# Reshaping an antibody interface against an SCP2 domain

The target was an SCP2 domain-containing protein from an Anaerolineaceae bacterium: MTDFNTLINSLPGMVDAEDIKDLNGRIQFNLTGQGGGEWGVVLDDGKVSVNQGVMTQPQLTVKTSTEIAEKLLSGKVNPMMAFMTGKIKVSGDMALGMKLFNLLKQ

The starting antibody Fv, numbered sequentially along each chain, was: VH: EVQLVESGGGLVQPGGSLRLSCAASGYTLSFFNMHWVRQAPGKGLEWIGGIFLFFGKKIFSPKFKGRFTISADTSKNTAYLQMNSLRAEDTAVYYCARQSLFYYLRYWGQGTLVTVSS VL: DIQMTQSPSSLSASVGDRVTITCRASSSSLEGAHHWYQQKPGKAPKLLIYSTDYRASGVPSRFSGSRSGTDFTLTISSLQPEDFATYYCQQREFERAWLTFGQGTKVEIK

Folding the sequences together gives this model.
Amino acid sequence: MTDFNTLINSLPGMVDAEDIKDLNGRIQFNLTGQGGGEWGVVLDDGKVSVNQGVMTQPQLTVKTSTEIAEKLLSGKVNPMMAFMTGKIKVSGDMALGMKLFNLLKQ
Amino acid sequence: EVQLVESGGGLVQPGGSLRLSCAASGYTLSFFNMHWVRQAPGKGLEWIGGIFLFFGKKIFSPKFKGRFTISADTSKNTAYLQMNSLRAEDTAVYYCARQSLFYYLRYWGQGTLVTVSS
Amino acid sequence: DIQMTQSPSSLSASVGDRVTITCRASSSSLEGAHHWYQQKPGKAPKLLIYSTDYRASGVPSRFSGSRSGTDFTLTISSLQPEDFATYYCQQREFERAWLTFGQGTKVEIK
């Protein structure tokens, strides 16, 4: 079961609060391709909230395909290489973006 | 509280088989990659393989491919390591460890000893 | 394939000493961060440092991690008696998602 709507709504249960406690922000994810769409994610003191749609005043916007997103979360692609090759487009608070990249490249 | 408890270790003859269990609590097993790591007496840590049920993925070290398999039962929140064709050098403490979303092993069980001896 | 060479294999030091342990990744696998584990005799390994330089919850500030090129370093700035343990570095290979541990460094307190 790997459809992206299920994946994104499972994210709150797929992270440890300790891993993200220092990562706070409002992040918009815009995904193309099969099962794509728009989701707002709020990170607050180790809590993850996910809502479908376009959030107001996101601090960071991440655009990619559902294929690339699944590979990032399953560990099949290097996030910095995906950014450098244009497979992920990131705009907004680049300090927040760099924190995400540093956590994901593990 | 996240907890992992290994069981099923014991004495087994060379050429034999053994199935280890890793009972997980405090989280949903399918949402995290779960790994088996072993440590022979007096030796370092050795990664065996992992299972990530959410993505339907199993990944093994080339050293163990073909002899060891990993499976899970989501209704019991339990993962398994099936070990076949055991050899004396497979004598070790076997740990299960849960990965975070990122590829480091945040939670470890206390291990179960497997002894392969005639 | 990632190969992790950890040095020294063992060391003996006094309380208060600065201790440095190095983990070198092969040149063919330089993309990832390193993670460090502490293991005391008879116990399971415990996550110490993740993502090169982040301390896990409850880890004292005397522990730090750093990177220089392909060399990843764990530093204990002022060794304490409870730091007697074996330390392992770990990295993951992106293409195959393999986990690789260093050989370990045993730290003994004089």
């Amino acid at each position: 079961m790997t459809d992206f709507n299920t994946l994104i709504n499972s994210l709150p249960g797929m992270v440890d609060a300790e891993d993200i406690k220092d990562l706070n922000g409002r992040i918009q994810f815009n995904l193309t391709g099969q099962g794509g769409g728009e989701w707002g994610v709020v990170l607050d003191d180790g809590k993850v909230s996910v809502n479908q749609g376009v959030m107001t005043q996101p601090q960071l916007t991440v655009k990619t395909s559902t294929e690339i997103a699944e590979k990032l979360l399953s560990g099949k692609v290097n996030p910095m290489m995906a950014f450098m090759t244009g497979k992920i487009k990131v705009s907004g608070d680049m300090a927040l973006g760099m924190k995400l990249f540093n956590l994901l490249k593990q | 509280e996240v907890q992992l408890v290994e069981s099923g270790g014991g004495l087994v003859q060379p050429g034999g088989s053994l199935r280890l269990s890793c009972a997980a609590s405090g989280y949903t097993l399918s949402f995290f990659n779960m790994h088996w790591v072993r440590q022979a007496p007096g030796k370092g840590l050795e990664w065996i393989g992992g299972i990530f049920l959410f993505f339907g993925k199993k990944i093994f070290s080339p050293k163990f491919k073909g002899r060891f398999t990993i499976s899970a039962d989501t209704s019991k929140n339990t993962a398994y390591l099936q070990m076949n064709s055991l050899r004396a050098e497979d004598t070790a403490v076997y740990y299960c460890a849960r990965q975070s979303l990122f590829y480091y092993l945040r939670y470890w069980g206390q291990g179960t000893l497997v002894t392969v001896s005639s | 394939d990632i190969q992790m060479t950890q040095s020294p294999s063992s060391l003996s030091a006094s309380v208060g000493d600065r201790v440095t342990i190095t983990c070198r990744a092969s040149s063919s696998s330089l993309e990832g961060a390193h993670h460090w584990y502490q293991q005391k005799p008879g116990k399971a390994p415990k996550l110490l440092i993740y993502s090169t330089d982040y301390r896990a919850s409850g880890v004292p500030s005397r522990f730090s991690g750093s990177r220089s090129g392909t060399d990843f370093t764990l530093t204990i700035s002022s060794l304490q008696p409870e730091d007697f343990a074996t330390y392992y570095c770990q990295q993951r290979e992106f293409e195959r998602a393999w986990l690789t541990f260093g050989q370990g460094t045993k730290v003994e307190i004089k």

All structures and outcomes here were computed rather than measured, so read every effect on binding as a prediction.

## The heavy-chain loops

The first variant carried heavy F102G, and predicted affinity rose. In CDR-H3, Phe102 had rested against target Asp19, Leu103, Leu104 and Gln106, whereas glycine only grazed Gln106. Its neighbors gained contacts: heavy Ser100 hydrogen-bonded to target Asp16, heavy Leu101 reached target Leu103, and heavy Tyr103 paired backbones with target Gln106. Removing the ring probably let the loop settle more favorably. This variant became the running best.

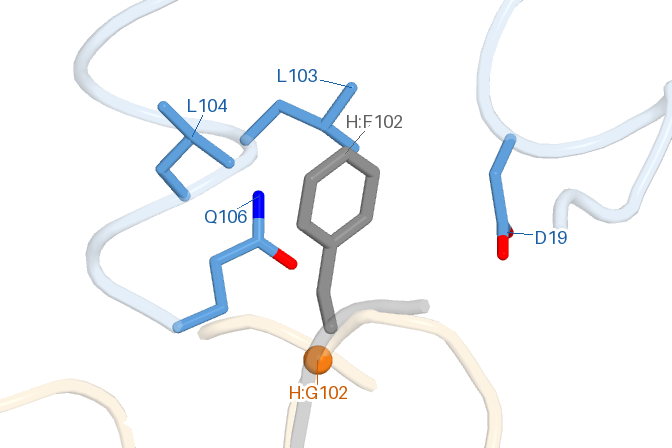
Heavy F102G, with the old side chain gray, the new residue orange, and target Asp19, Leu103, Leu104 and Gln106 blue. The close-ups each come from a single predicted structure, whose polar contacts are dashed; some don't hold up in repeat predictions, and the text doesn't count them.

With heavy F31V+R106H, predicted binding was far weaker. Heavy Phe31 had covered target Ser10, Gly13 and Met14, while heavy Arg106 had formed salt bridges with target Asp16, Glu18 and Asp19. The variant could not be placed reliably on the target, so its contacts were unknown. Losing a positive charge beside that acidic patch was a plausible cause, though neither swap was isolated. Both were discarded.

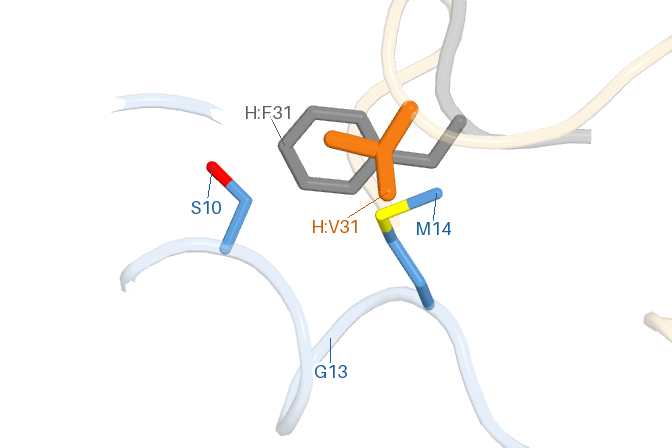
Heavy F31V, shown with target Ser10, Gly13 and Met14.

Heavy F55N ranked worse than the running best and was dropped. In CDR-H2, Phe55 had lain against target Met14, Glu70, Leu73 and Ser74. Asparagine merely brushed target Thr2 and Glu70, and neighboring heavy Phe54 lost target Met14. A short, polar amide seemed a poor substitute for a nonpolar group covering these helical residues.

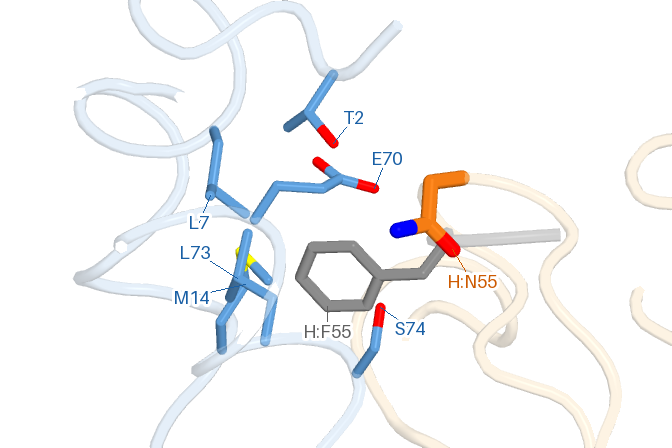
Heavy F55N among target Thr2, Met14, Glu70, Leu73 and Ser74.

## Around target Ser74 and the adjoining loop

Light A97I was predicted to strengthen binding. Ala97, in CDR-L3, had made no lasting contact, but isoleucine reached target Lys76. Lysine has a long hydrocarbon stretch beneath its charged tip, so a larger nonpolar side chain could plausibly find useful packing there. The swap joined the running best.

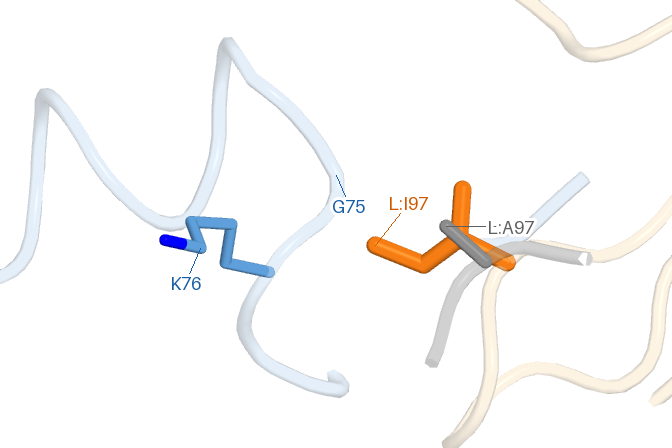
Light A97I beside target Gly75 and Lys76.

The next variant, heavy N33W+F54I with light A56Q, ranked better. Heavy Trp33 hydrogen-bonded to the backbone of target Ser74, where asparagine had lacked a stable partner. Light Gln56 turned a glancing contact with target Glu18 into a hydrogen bond. Heavy Ile54 kept target Leu7 and Met14 but gave up Thr2, Thr6 and Ser10.

Elsewhere, heavy Phe52 met target Ser74 and the light Glu95 backbone bonded to target Lys76, while heavy Ser100 lost its bond to target Asp19. The gains may have outweighed the losses, but no single swap could be credited. All three were carried forward.

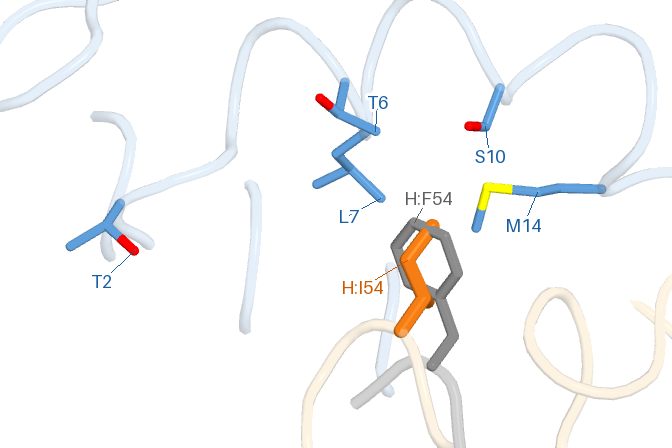
Heavy F54I with target Thr2, Thr6, Leu7, Ser10 and Met14.

Pairing heavy F52L with light S51A left predicted affinity about the same. Heavy Leu52 touched target Ser74 as phenylalanine had. Light Ala51 stayed against target Gln106 but lacked the hydroxyl for serine's hydrogen bond. Neither the ring nor that bond appeared essential, and the running best was retained.

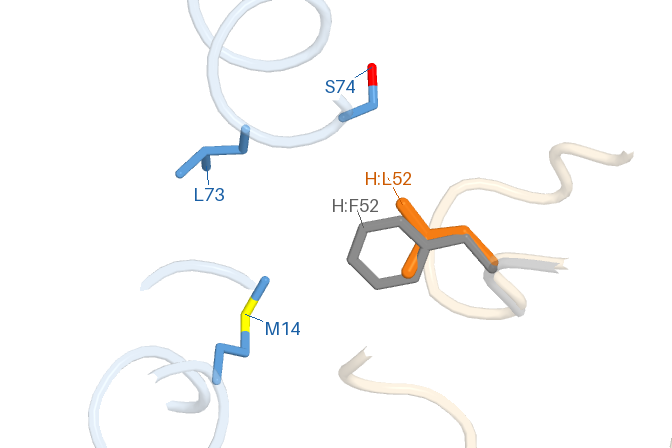
Heavy F52L near target Met14, Leu73 and Ser74.

## The acidic patch and the target's C-terminus

Heavy F32L+Y104T ranked about level with the running best and was not kept. Heavy Leu32 retained target Met14 but lost the ring's contacts with Gly13 and Val15. Heavy Thr104 gave up tyrosine's hydrogen bond to target Asp19, yet bonded to the backbone of target Gln106, as did heavy Ser100 and Gly102. These bonds at the C-terminus may have offset the losses.

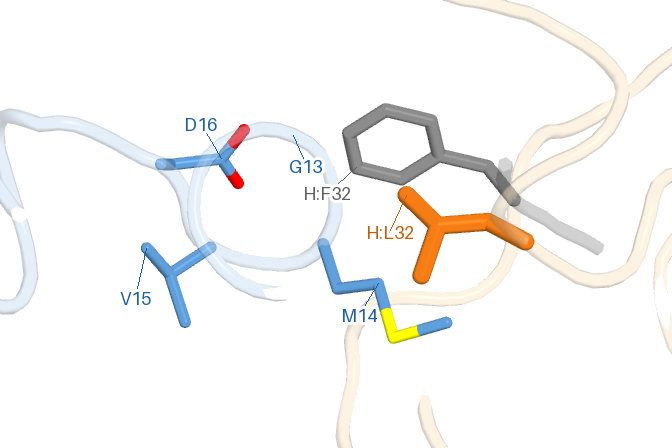
Heavy F32L alongside target Gly13, Met14, Val15 and Asp16.

For heavy F31Y+R106H with light S51F, predicted affinity fell. Heavy Tyr31 covered the same residues as phenylalanine, and light Phe51 met target Lys105 in place of Gln106. Heavy His106, shorter than arginine and mostly uncharged, lost the salt bridges to target Asp16 and Asp19. R106H had now appeared in two poorer variants, suggesting that the charge mattered without proving it. The swaps were set aside.

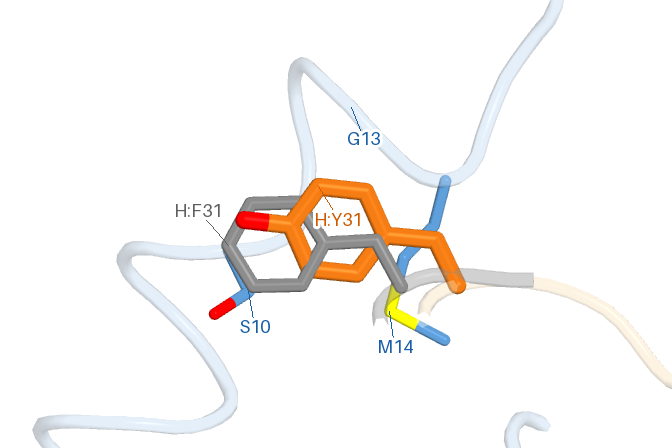
Heavy F31Y facing target Ser10, Gly13 and Met14.

On its own, heavy Y107R was predicted to weaken binding. This CDR-H3 tyrosine had only skimmed target Asp16, and arginine found no steady partner despite the nearby acids. Heavy Tyr104 also lost its packing with target Gln106, and light Phe94 with target Pro79. The direct contacts explained little; tyrosine may have supported the loop's shape. It stayed in place.

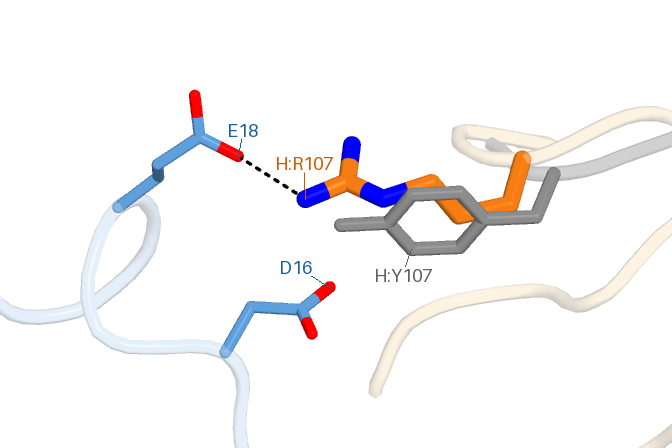
Heavy Y107R, shown with target Asp16 and Glu18.

## The helical surface around target Met14 and Leu73

Heavy F55V with light S51T+I97Y ranked worse. Heavy Val55 kept target Leu7 and Glu70 but no longer reached Met14, Leu73 or Ser74. Light Thr51 lost target Gln106, and light Tyr97 held target Lys76 but not Gly75. Valine may have been too short, although contact shrank at all three sites. None of the swaps was adopted.

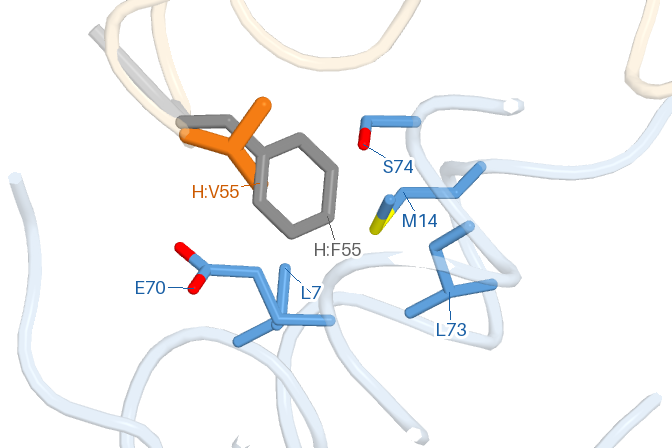
Heavy F55V among target Leu7, Met14, Glu70, Leu73 and Ser74.

When heavy F31A+G102W was tried, predicted affinity fell sharply. Heavy Ala31 kept only target Met14. Heavy Trp102 pressed against target Asp19, Leu103 and Leu104, much like the original phenylalanine, while heavy Leu101, Tyr103 and Tyr104 all lost interactions. Bulk at 102 again seemed to cost its neighbors, though the smaller residue at 31 could have contributed. The running best stood.

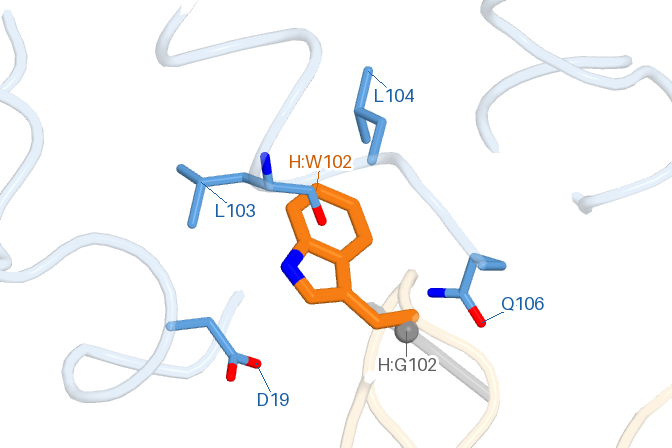
Heavy G102W with target Asp19, Leu103, Leu104 and Gln106.

Heavy F55Y ranked far worse and was rejected. Tyrosine added just a hydroxyl, yet it lost target Met14 and Leu73 while keeping Leu7, Glu70 and Ser74. The hydrogen bonds from heavy Trp33 to target Ser74 and from light Glu95 to target Lys76 also disappeared. The longer, polar tip probably fitted poorly and disturbed the surrounding interface.

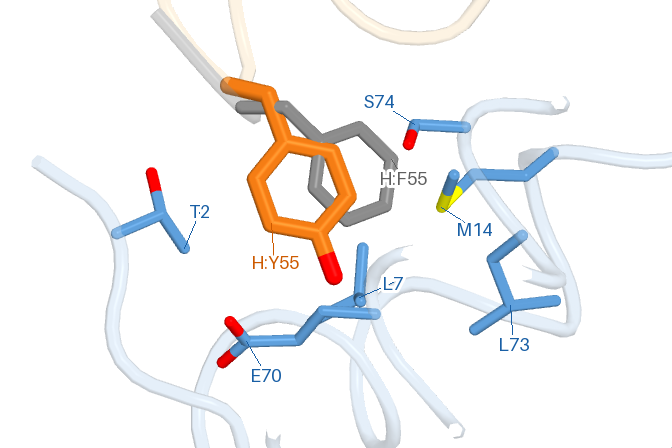
Heavy F55Y beside target Leu7, Met14, Glu70, Leu73 and Ser74.

With heavy F31L+F55L, predicted binding was stronger. Heavy Leu31 kept target Gly13 and Met14 while releasing Ser10. Heavy Leu55 lost target Met14 but held Leu7, Glu70, Leu73 and Ser74. Farther away, light Arg92 bonded to the backbone of target Leu104, and light Phe94 gained target Lys76.

Asparagine, valine and tyrosine at heavy 55 had all lost target Leu73, so leucine may have offered a suitable nonpolar reach. The two swaps were not tested separately, and both entered the running best.

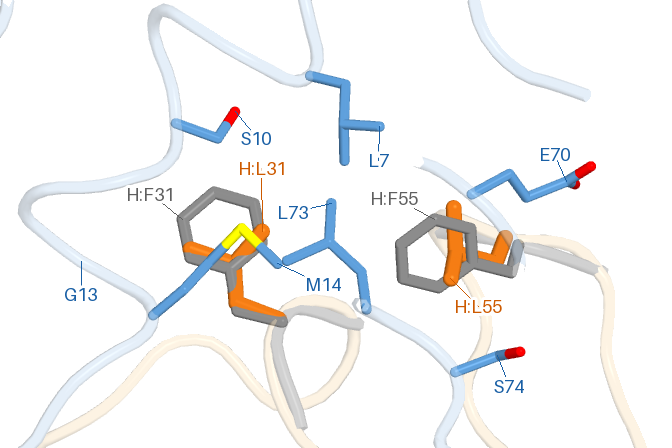
Heavy F31L+F55L with target Leu7, Ser10, Gly13, Met14, Glu70, Leu73 and Ser74.

Combining heavy F32Y with light S51A made little difference to predicted binding. Heavy Tyr32 preserved the ring's packing and added hydrogen bonds to the backbone of target Gly13 and Val15. Light Ala51 again lost the bond to target Gln106. New hydrogen bonds replace bonds to water, which may explain why no net gain appeared. Neither swap was kept.

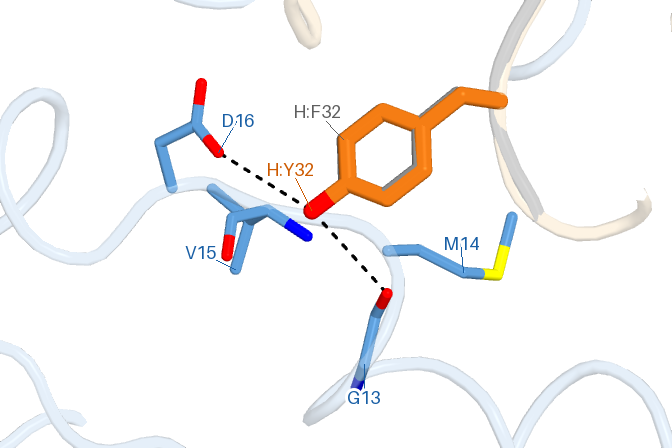
Heavy F32Y near target Gly13, Met14, Val15 and Asp16.

## CDR-H3 and the neighboring light-chain loops

Heavy S100Y+Y103V with light L30H was predicted to weaken binding greatly. Heavy Tyr100 spread over target Val15, Asp16 and Asp19, where serine had bonded only to Asp16. Heavy Val103, however, lost tyrosine's hydrogen bonds to the backbone of target Ser74, Gly75 and Gln106, and scarcely reached the target. Light position 30 had no stable contact before or after. Losing heavy Tyr103 was a likely cause, though crowding at 100 was also possible. The variant was dropped.

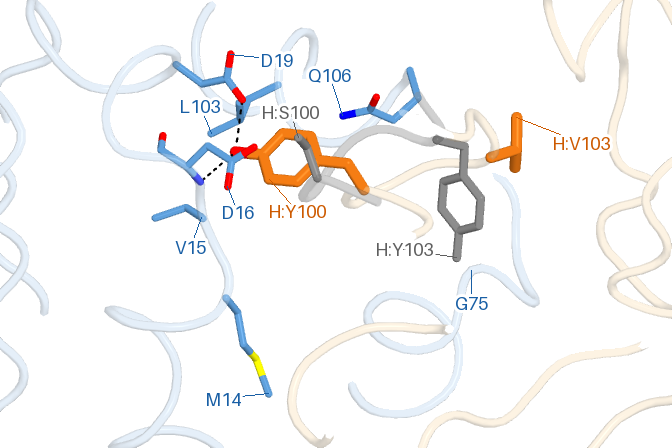
Heavy S100Y+Y103V with target Val15, Asp16, Asp19, Gly75 and Gln106.

After light G32A, predicted affinity was essentially unchanged. This CDR-L1 glycine had grazed target Lys105, and alanine made no persistent contact. Adjacent light Glu31 gained a salt bridge to that lysine, perhaps too exposed to water to add much. The running best kept its glycine.

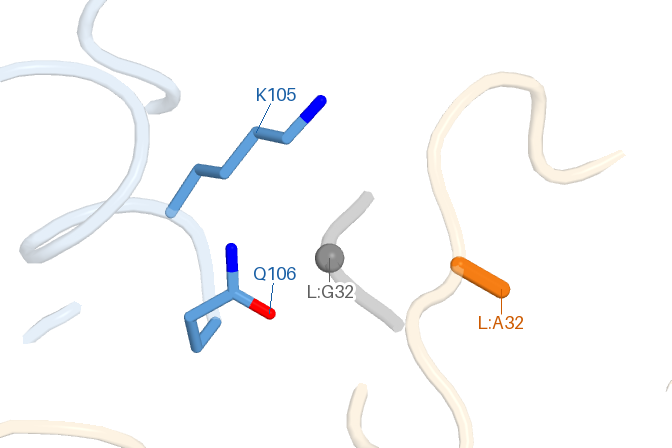
Light G32A beside target Lys105 and Gln106.

Heavy L101F with light F94S ranked worse and was not adopted. Heavy Phe101 added target Val15 and Leu73 to leucine's contacts with Leu103 and Leu104. Light Ser94 lost all of the ring's packing against target Lys76, Val77, Asn78, Pro79 and Lys105, and heavy Trp33 and light Ser51 lost their hydrogen bonds. Uncovering that target loop, adding bulk to CDR-H3, or both could have been responsible.

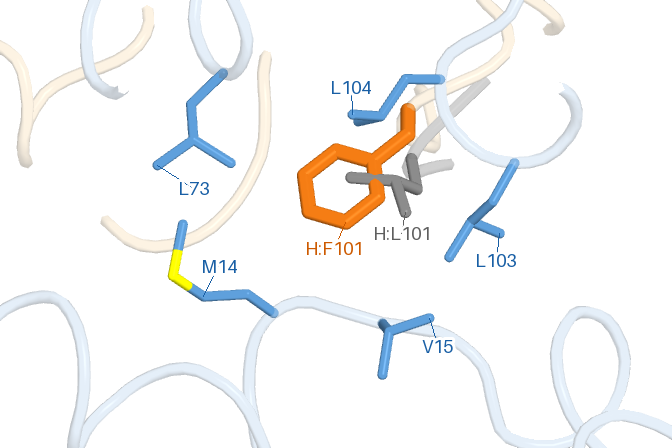
Heavy L101F among target Val15, Leu73, Leu103 and Leu104.

## The whole interface

The overall best design carried heavy F31L+N33W+F54I+F55L+F102G and light A56Q+A97I. It ranked far better than the start, and its interface was modeled with confidence.

Its sequence was: VH: EVQLVESGGGLVQPGGSLRLSCAASGYTLSLFWMHWVRQAPGKGLEWIGGIFLILGKKIFSPKFKGRFTISADTSKNTAYLQMNSLRAEDTAVYYCARQSLGYYLRYWGQGTLVTVSS VL: DIQMTQSPSSLSASVGDRVTITCRASSSSLEGAHHWYQQKPGKAPKLLIYSTDYRQSGVPSRFSGSRSGTDFTLTISSLQPEDFATYYCQQREFERIWLTFGQGTKVEIK

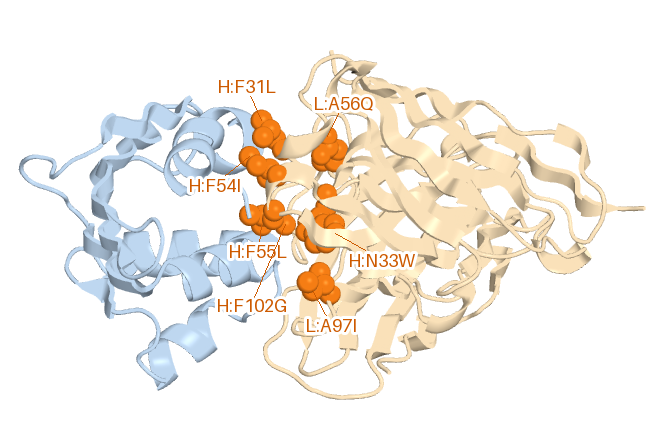
The final complex, with the target pale blue, the binder pale orange and side chains that differ from the start as orange spheres.

The predictions favored nonpolar cover over target Leu7, Met14 and Leu73, supplied by heavy Leu31, Phe32, Phe52, Ile54 and Leu55. From target Ser74 to Pro79, they favored hydrogen bonds to the backbone from heavy Trp33, heavy Tyr103 and light Arg92, with hydrophobic packing from light Phe94 and Ile97. Acidic target Asp16 and Asp19 were met by positive heavy Arg98 and Arg106 and by polar heavy Ser100 and Tyr104. Near the target's C-terminus, glycine at heavy 102 appeared to let heavy Leu101 and Tyr103 engage.

The predictions disfavored polar side chains at heavy 55, large rings at heavy 102 and arginine at heavy 107. Less certainly, because the evidence came from combined swaps, they argued against replacing heavy Tyr103, heavy Arg106 or light Phe94, or shrinking heavy 31 below leucine. Overall, they favored side chains that fitted their own site while leaving their neighbors room to reach the target.